# Shaping an antibody Fv against a Thoeris anti-defense 2-like protein

## The starting design

The starting design was an antibody Fv whose heavy chain (HC) and light chain (LC) sat across a helix and neighbouring loops of the target, a Thoeris anti-defense 2-like domain-containing protein from an unclassified Caudoviricetes phage.

Target: MTYNEVEKYLEMGEAVSRRSWKANEAVYLEPTTLLNPAHYPECLKAAGINSLLRVDRHLVRVTASNTVERFIPNFVERNENDWYVKSYTFEQNKALPEHNQAQEVA

Starting Fv: VH: EVQLVQSGAEVKKPGSSVKVSCKASGYTITDRSMHWVRQAPGQGLEWIGYIAAKYDYAKYAQKFQGRVTLTSDKSTSTAYMELSSLRSEDTAVYYCAREMEDFRAMDVWGQGTTVTVSS VL: DIQMTQSPSSLSASVGDRVTITCRASEHVRNYFSWYQQKPGKVPKLLIYNAFVLQEGVPSRFSGSGSGTDFTLTISSLQPEDVATYYCQHDVKYPFTFGQGTRLEIK

Backbone model:
């Protein structure tokens, strides 16, 4: 599958990865959240920042070195055809209609 | 004004099926997921599943897997829940509920549809 | 499945009392957690989402706190219209289970 074909599974809360990536690597969509002002670091409190802070939804990549980073697919990544739904079993991935289309063009 | 209007009460025999409709107005049904929740008499809320009409994607609680089907019709702005192989323990009020923007909490609820399963 | 256990199952209090209702999740749910109110004969209504954020139109006497596994709904000064059953829910992974409910009455 291409990135565009797995994007809906990210929106639905699934994790995706690439066949070329290491076994611990994945991308997931971190949903929108609001930060609790009671838990702000002292520097923000001292600056008078007491409003609800919104962390907009964003993609997160779990890297091969067990770190997390914001993920923005580049042109190459968007067009590679080795994406799959990592949170699904092999059989679940094989049954996806987008998987069958990807095999056809490969 | 956002509203969810559900179909009327149903009385069913064991082993039959029921299809409950949920007509949405005041928003585009592809913009928000729709949850289905039930409440047996005198009991609490039970999550059944949800449908994302934008992606034609549904997810069900394992308890209902194989018996429930969630669908939607974009042209009529209507979501549907079909529950088959009905039993007496399926007697409940069935709700549709719209998911908030950016959160999975349910901000708008339908009026509920009473389904009674009796021999 | 994640089990959501509310405490107490029912509770009577006087108008003006501070009321607390707790909910414990069997697994860590971060802040993917909500409270709902269901008045007798009515449909459920969202009170709090993201564990602590009041839904629009909800009176400020309601508040939510906690994260992870232990969550609390607080009514700072109970009003007669707060007679209802209160439900917690998580949404971290399917199924998005509810707590069993807490029935709140006026003495």
């Amino acid at each position: 599958m291409t990135y565009n074909e797995v994007e809906k599974y990210l929106e639905m809360g699934e994790a995706v990865s690439r066949r070329s990536w290491k076994a611990n690597e994945a991308v997931y969509l971190e949903p929108t959240t609001l930060l609790n002002p009671a838990h702000y670091p002292e520097c923000l409190k001292a600056a008078g920042i007491n409003s609800l802070l919104r962390v907009d939804r964003h993609l997160v990549r779990v890297t091969a070195s067990n770190t997390v980073e914001r993920f923005i697919p580049n042109f190459v990544e968007r067009n590679e055809n080795d994406w799959y739904v990592k949170s699904y079993t092999f059989e679940q991935n094989k049954a996806l209609p987008e998987h069958n289309q990807a095999q056809e063009v490969a | 004004e956002v509203q969810l209007v559900q179909s009327g009460a149903e009385v069913k025999k064991p082993g039959s099926s029921v299809k409950v409709s949920c007509k949405a107005s005041g928003y585009t049904i592809t913009d928000r997921s729709m949850h289905w929740v039930r409440q047996a008499p005198g009991q609490g809320l039970e999550w059944i599943g949800y449908i994302a009409a934008k992606y034609d994607y549904a997810k069900y609680a394992q308890k209902f897997q194989g018996r429930v089907t969630l669908t939607s019709d974009k042209s009529t702005s209507t979501a549907y829940m079909e529950l088959s192989s009905l039993r007496s323990e399926d007697t409940a009020v069935y709700y549709c509920a719209r998911e908030m923007e950016d959160f999975r909490a349910m901000d708008v609820w339908g009026q509920g549809t009473t389904v009674t399963v009796s021999s | 499945d994640i089990q959501m256990t509310q405490s107490p199952s029912s509770l009577s209090a006087s108008v003006g009392d501070r009321v607390t209702i707790t909910c414990r999740a069997s697994e860590h749910v971060r802040n993917y957690f909500s409270w709902y109110q269901q008045k007798p004969g009515k449909v459920p209504k969202l009170l709090i989402y993201n564990a602590f954020v009041l839904q629009e139109g909800v009176p400020s006497r309601f508040s939510g706190s906690g994260s992870g596994t232990d969550f609390t709904l607080t009514i700072s000064s109970l009003q007669p219209e707060d007679v209802a059953t209160y439900y917690c829910q998580h949404d971290v992974k399917y199924p998005f289970t509810f707590g069993q409910g807490t029935r709140l009455e006026i003495k």

Residues are numbered sequentially along each chain, and those without an HC or LC label belong to the target. All structures and changes in binding came from a model's prediction of each interface, not from measurement.

In CDR-H2, HC Ala52, Tyr55 and Tyr57 surrounded Met12 on the target helix, while HC Lys59 formed a salt bridge with Glu14. In CDR-H3, HC Asp102 paired with Arg54, and HC Phe103 lay against Thr32 and Leu34. LC Arg30 and Tyr32 bonded to Glu30 on a target strand, and LC Asn50, Phe52 and Val53 gathered around Leu34 in the following loop.

Each mutant was made from, and compared with, the best design so far, called the template.

## HC Tyr50Asp/Phe103Ser and LC Tyr32Trp

HC Tyr50Asp/Phe103Ser with LC Tyr32Trp weakened predicted binding. The model could not place this mutant reliably, so only the old contacts offered clues. HC Phe103 had covered Thr32 and Leu34, which a small serine could hardly do, and tryptophan lacks the hydroxyl that LC Tyr32 could offer Glu30. HC Tyr50 had only grazed Met12. The template was kept.

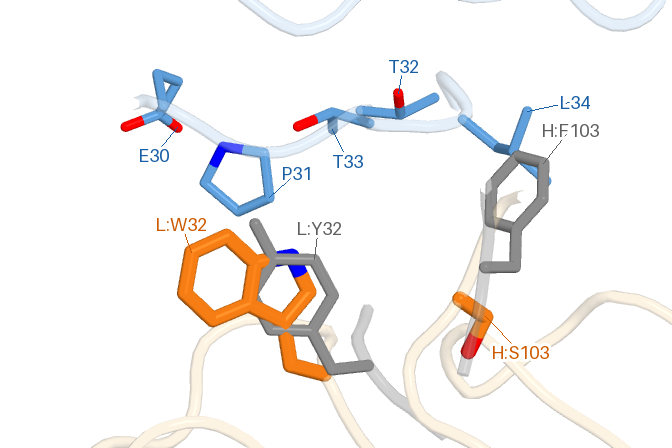
LC Tyr32Trp and HC Phe103Ser near target Glu30 to Leu34, with old side chains gray, new ones orange and target residues blue. In every panel, a dashed line is a polar contact in that particular model; a bond that most other predictions lack is treated as absent in the text.

## HC Tyr57Lys and LC Phe52Thr

Predicted binding was much weaker with HC Tyr57Lys and LC Phe52Thr, and no trustworthy pose emerged. HC Tyr57 had rested on Tyr9 and Met12 and hydrogen-bonded to Glu14 and Tyr88, while LC Phe52 had spanned Leu34, Leu35, Asn36 and Leu52. Losing nonpolar cover at both sites probably hurt, and neither replacement was retained.

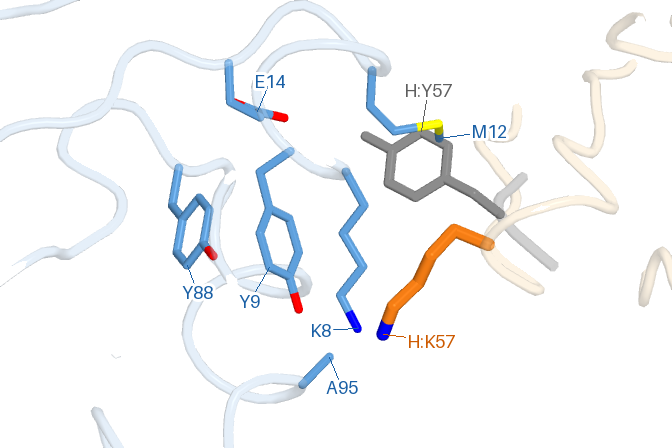
HC Tyr57Lys among target Tyr9, Met12, Glu14 and Tyr88.

## LC Arg30Lys

The single replacement LC Arg30Lys made predicted binding stronger. Lysine kept the salt bridge to Glu30, and nearby LC Tyr32 gained packing against Glu30 and a hydrogen bond to the Pro31 backbone. HC Tyr50 also settled onto Met12. The slimmer cation may have let its neighbours fit more closely. This mutant became the template.

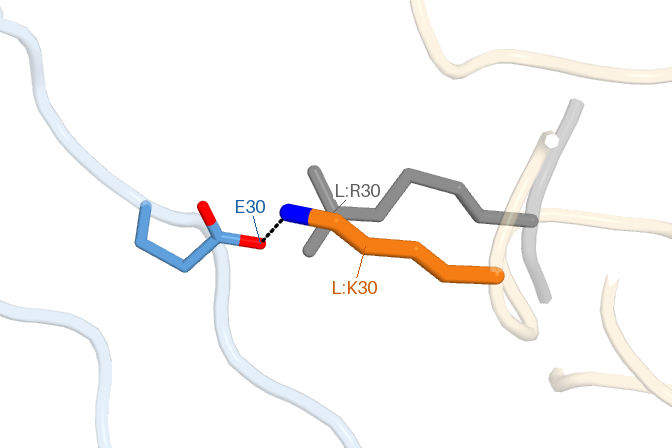
LC Arg30Lys beside target Glu30.

## HC Tyr57Phe and LC Asn50Asp/Phe52Tyr

Combining HC Tyr57Phe with LC Asn50Asp/Phe52Tyr gave far weaker predicted binding and no dependable pose. Each replacement preserved shape but altered chemistry. HC Phe57 lacked the hydroxyl for bonding to Glu14, and LC Tyr52 brought one to a leucine-rich patch. LC Asn50 had hydrogen-bonded to Thr33 and the Leu34 backbone, whereas aspartate is charged and has no side-chain donor. The template stayed.

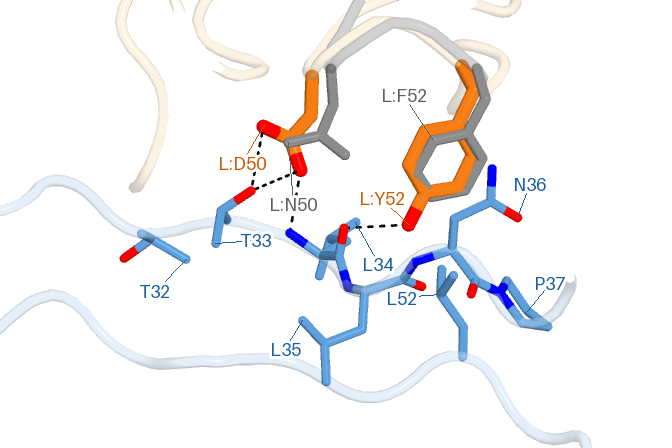
LC Phe52Tyr and Asn50Asp along target Thr32 to Pro37 and Leu52.

## HC Tyr55Met/Tyr57Gln

HC Tyr55Met/Tyr57Gln left predicted binding essentially unchanged. HC Met55 still lay on Lys8 and Glu11 but left Met12, and HC Gln57 touched Lys8 and Met12 while giving up Tyr9 and Glu14. New contacts may have compensated: HC Lys59 reached Met12 and Tyr88, and LC Tyr94 hydrogen-bonded to Glu14. The helix apparently did not require these two rings, but the mutant was not adopted.

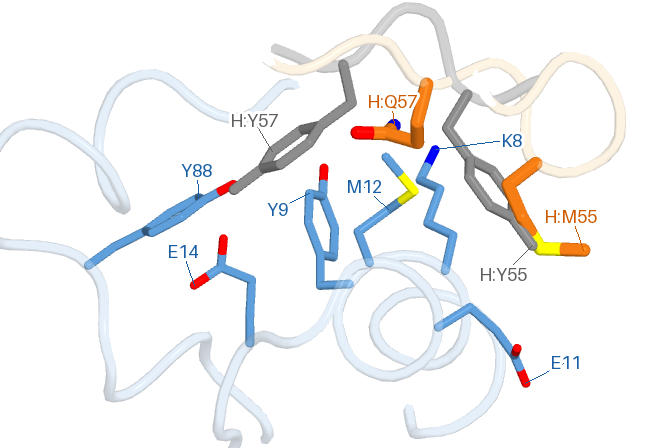
HC Tyr55Met/Tyr57Gln near target Lys8, Tyr9, Glu11, Met12 and Glu14.

## LC Asn50Ala

With LC Asn50Ala, predicted binding became weaker. Alanine still touched Leu34 but could not reproduce the hydrogen bonds to Thr33 and the Leu34 backbone, and a new contact between HC Phe103 and Thr33 did not make up the difference. This lone replacement suggested that the amide helped secure the loop, and asparagine remained in the template.

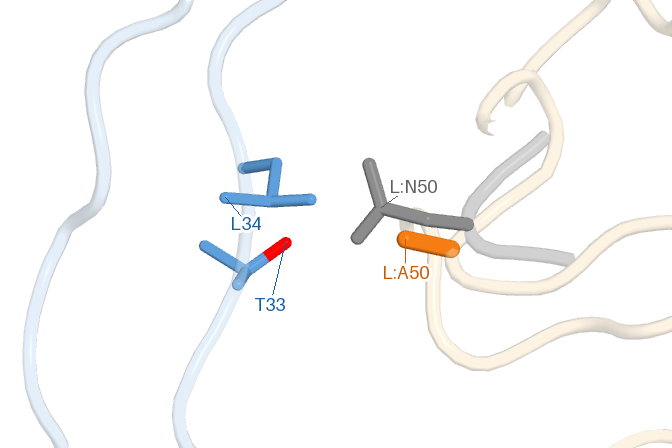
LC Asn50Ala next to target Thr33 and Leu34.

## LC Asn31Asp/Val92Arg/Tyr94His

Stronger predicted binding followed LC Asn31Asp/Val92Arg/Tyr94His. The direct contacts did not explain it. LC position 31 only brushed Thr33 and Leu34 before and after, LC position 92 had no lasting partner, and LC His94 lost the tyrosine's hydrogen bond to the Met12 backbone. The Fv did shift, and HC Phe103 gained contact with Thr33, so the benefit may have been indirect. All three replacements entered the template.

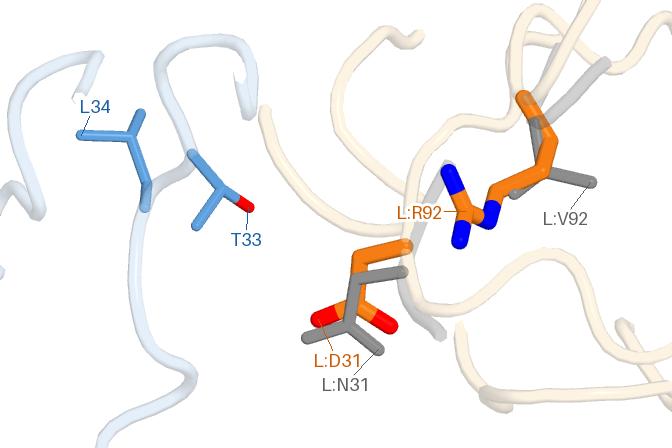
LC Asn31Asp and Val92Arg, shown with target Thr33 and Leu34.

## HC Ala52Ser and LC Phe52Tyr/Val53Leu

HC Ala52Ser plus LC Phe52Tyr/Val53Leu made predicted binding much weaker. HC Ser52 still met Met12, LC Leu53 still met Leu34, and LC Tyr52 added hydrogen bonds to the backbone of Leu34, Leu35 and Asn36. In the altered pose, LC Arg92 paired with Glu30 while HC Phe103 left Thr33. The contacts gave no clear cause, though new polar bonds must repay the cost of shedding water. The mutant was discarded.

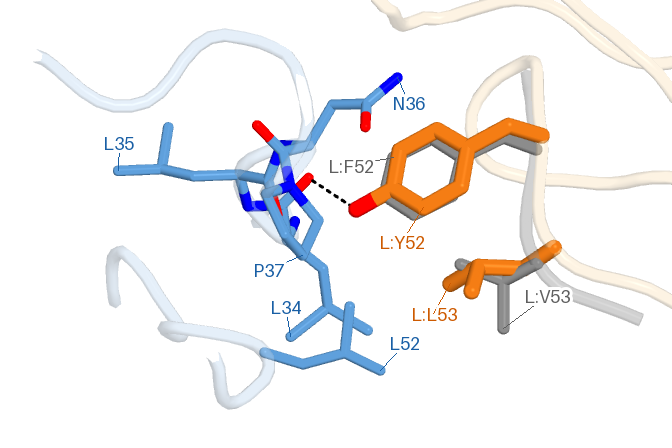
LC Phe52Tyr/Val53Leu against target Leu34 to Pro37 and Leu52.

## LC Asp31Gly/Asp91Glu/His94Tyr

The mutant LC Asp31Gly/Asp91Glu/His94Tyr had weaker predicted binding. LC Tyr94 recovered its bond to the Met12 backbone, while LC Gly31 and Glu91 made no consistent target contact. LC Tyr32 gained packing on Thr33, but LC Asn50 lost its hydrogen bond to that residue. These replacements may have disturbed how the LC loops met the target, and the template was unchanged.

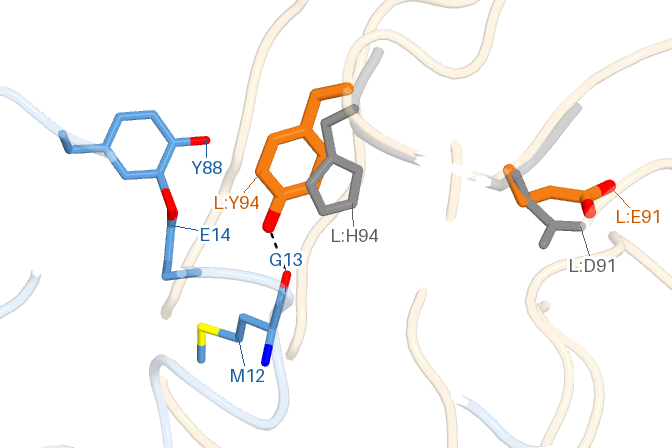
LC His94Tyr and Asp91Glu, shown with target Met12, Gly13, Glu14 and Tyr88.

## HC Asp102Ser/Phe103Ile and LC Phe52Val

Predicted binding weakened sharply with HC Asp102Ser/Phe103Ile and LC Phe52Val. HC Ser102 lost the Arg54 salt bridge, making a backbone hydrogen bond to Thr32. HC Ile103 reached only Thr32, and LC Val52 scarcely met Leu34 and Leu52. As the Fv moved, LC Asp31 took over hydrogen bonding to Thr33 and Leu34 from LC Asn50. The smaller side chains probably left the loop poorly covered, and none was kept.

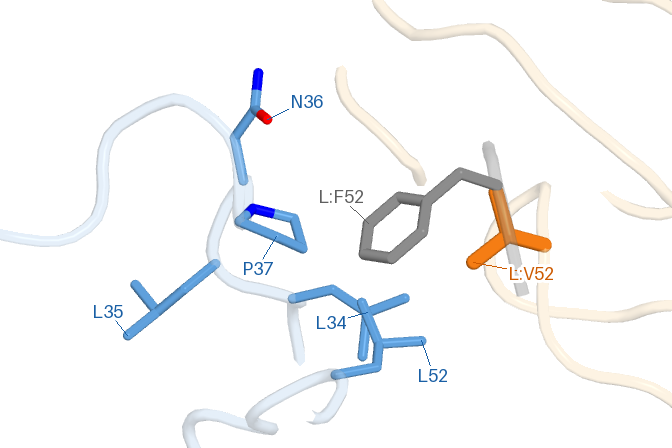
LC Phe52Val facing target Leu34 to Pro37 and Leu52.

## HC Asp102Gly and LC Lys30Arg/Phe96Leu

HC Asp102Gly together with LC Lys30Arg/Phe96Leu produced far weaker predicted binding. Glycine gave up Arg54 and hardly reached Thr32, while LC Arg30 maintained the Glu30 salt bridge. Neither residue at LC position 96 held a stable target contact. The pose changed, and HC Phe103 slipped off Thr33. The lost charge pair was one plausible cause, and the template stood.

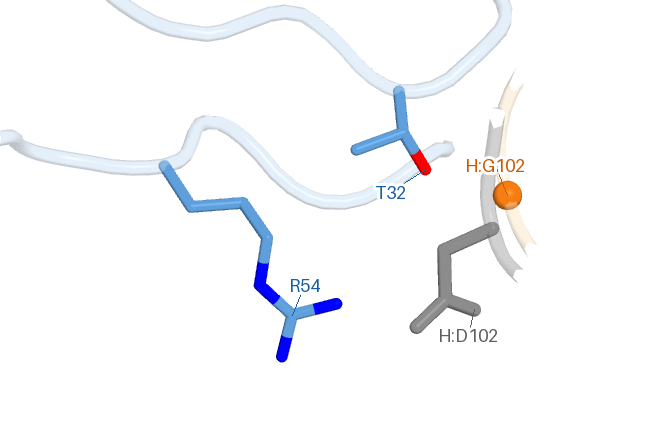
HC Asp102Gly near target Thr32 and Arg54.

## HC Asp56Trp and LC Val53Asp

For HC Asp56Trp with LC Val53Asp, predicted binding was much weaker and the pose uncertain. HC Asp56 had no regular target partner, so the effect of a bulky ring there was unclear. LC Val53 had leaned on Leu34, a hydrophobic neighbour likely to suit a carboxylate poorly. Both replacements were dropped.

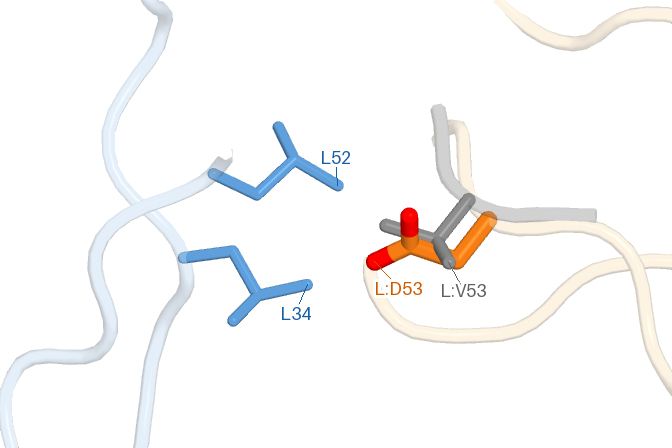
LC Val53Asp beside target Leu34 and Leu52.

## HC Asp102Gly and LC Lys30Arg

Pairing HC Asp102Gly with LC Lys30Arg weakened predicted binding. HC Gly102 made a backbone hydrogen bond to Thr32 but lost Arg54. LC Arg30 still paired with Glu30, yet it reversed an earlier gain, so the glycine could not be blamed alone. The decline was smaller than when LC Phe96Leu was also present, suggesting that LC Phe96 supported the interface indirectly. The template was retained.

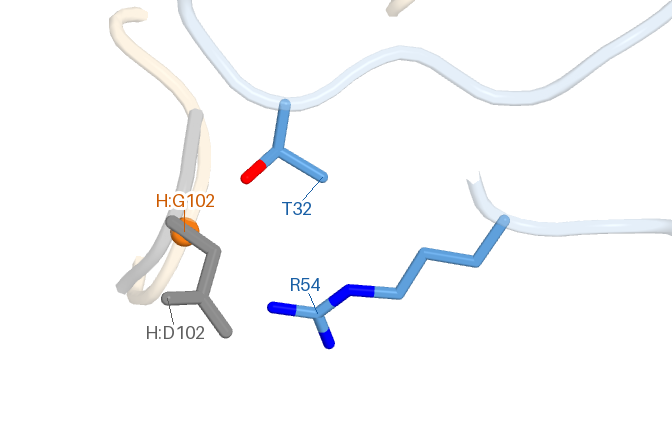
HC Asp102Gly, shown with target Thr32 and Arg54.

## LC Val53Gln

LC Val53Gln made little difference to predicted binding. The Fv repositioned, but glutamine lay against Leu34 as valine had, perhaps using its methylene groups. This position therefore tolerated a neutral polar side chain. With nothing gained, valine stayed.

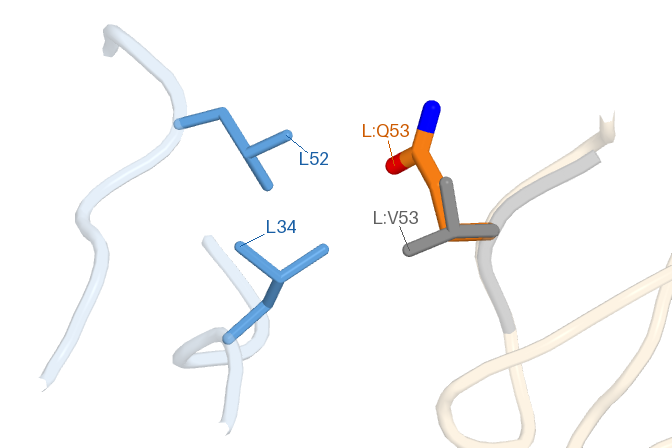
LC Val53Gln alongside target Leu34 and Leu52.

## HC Tyr57Met/Arg104Tyr

Predicted binding was stronger with HC Tyr57Met/Arg104Tyr. HC Met57 gave up hydrogen bonds to Glu14 and Tyr88 but packed along Lys8, Tyr9 and Met12. HC Arg104 had rested on Pro31, whereas the tyrosine only skimmed Pro31 and Glu11. In the shifted pose, HC Lys59 gained Met12 and LC Tyr32 gained Thr33, while HC Tyr55 left Met12, HC Phe103 left Thr33, and HC Tyr50 lost a bond to the Met12 backbone. Flexible methionine may have fitted the helix better, though neither replacement was tested alone. The pair joined the template.

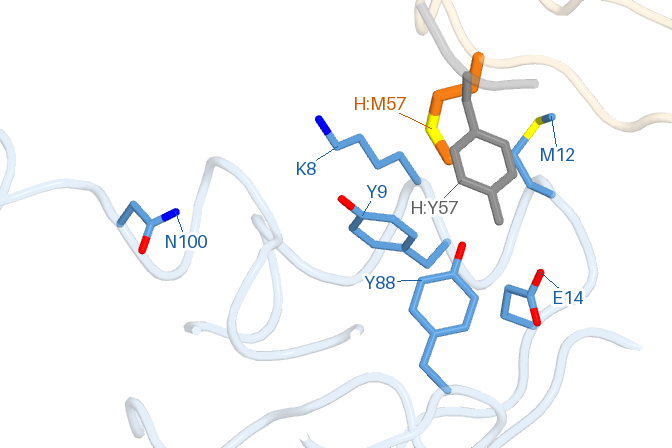
HC Tyr57Met among target Lys8, Tyr9, Met12, Glu14 and Tyr88.

## HC Met57Trp/Ala58Leu and LC Tyr32Leu

HC Met57Trp/Ala58Leu with LC Tyr32Leu greatly weakened predicted binding, leaving no credible pose. Larger side chains may have crowded the helix, where HC Met57 had packed and HC Ala58 had lightly touched Met12. Leucine could not supply LC Tyr32's hydrogen bonds to Glu30 and the Pro31 backbone, nor its flat face for Pro31 and Thr33. The mutant was set aside.

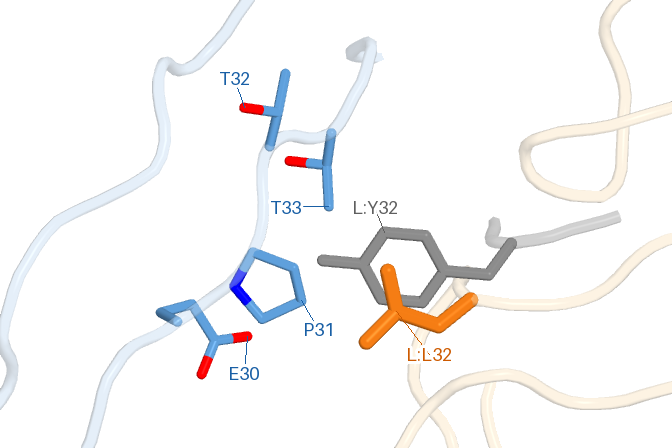
LC Tyr32Leu near target Glu30, Pro31, Thr32 and Thr33.

## The resulting design

The best design carried HC Tyr57Met/Arg104Tyr and LC Arg30Lys/Asn31Asp/Val92Arg/Tyr94His. Its predicted binding was far stronger than that of the starting Fv, although the interface was modelled with only moderate confidence.

Best Fv: VH: EVQLVQSGAEVKKPGSSVKVSCKASGYTITDRSMHWVRQAPGQGLEWIGYIAAKYDMAKYAQKFQGRVTLTSDKSTSTAYMELSSLRSEDTAVYYCAREMEDFYAMDVWGQGTTVTVSS VL: DIQMTQSPSSLSASVGDRVTITCRASEHVKDYFSWYQQKPGKVPKLLIYNAFVLQEGVPSRFSGSGSGTDFTLTISSLQPEDVATYYCQHDRKHPFTFGQGTRLEIK

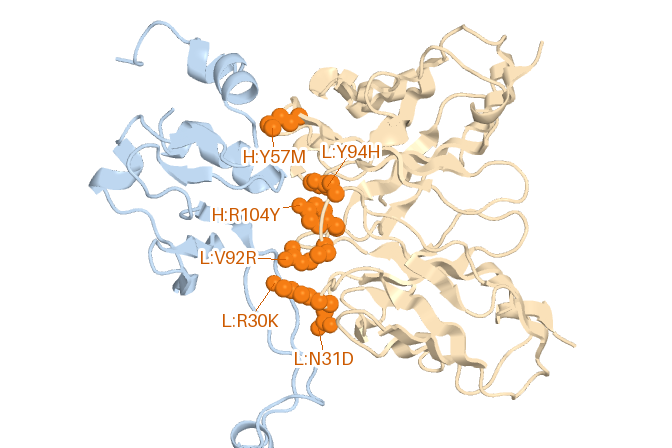
The whole complex, with the target pale blue, the Fv pale orange and side chains that differ from the start as orange spheres.

## What the target wants from a binder

The predictions favored nonpolar cover over two patches. Around Met12, this came from HC Tyr50, Ala52 and Met57, with HC Tyr55 on Lys8 and Glu11, and a ring at HC position 57 was dispensable. Around Leu34, they favored phenylalanine at HC 103 and LC 52, with uncharged valine or glutamine at LC 53.

The preferred polar partners were an amide at LC 50 for the Leu34 backbone, tyrosine at LC 32 for Glu30 and Pro31, and lysine over arginine at LC 30 for Glu30. The best design also kept HC Asp102 against Arg54 and HC Lys59 against Glu14.

The predictions argued against shrinking either phenylalanine, adding a hydroxyl at LC 52, placing carboxylates at LC 50 or 53, replacing LC Tyr32 or removing the charge at HC 102. These warnings came from combined replacements, so they were less certain than the single-replacement results at LC 30, 50 and 53. Extra hydrogen bonds alone did not ensure stronger predicted binding.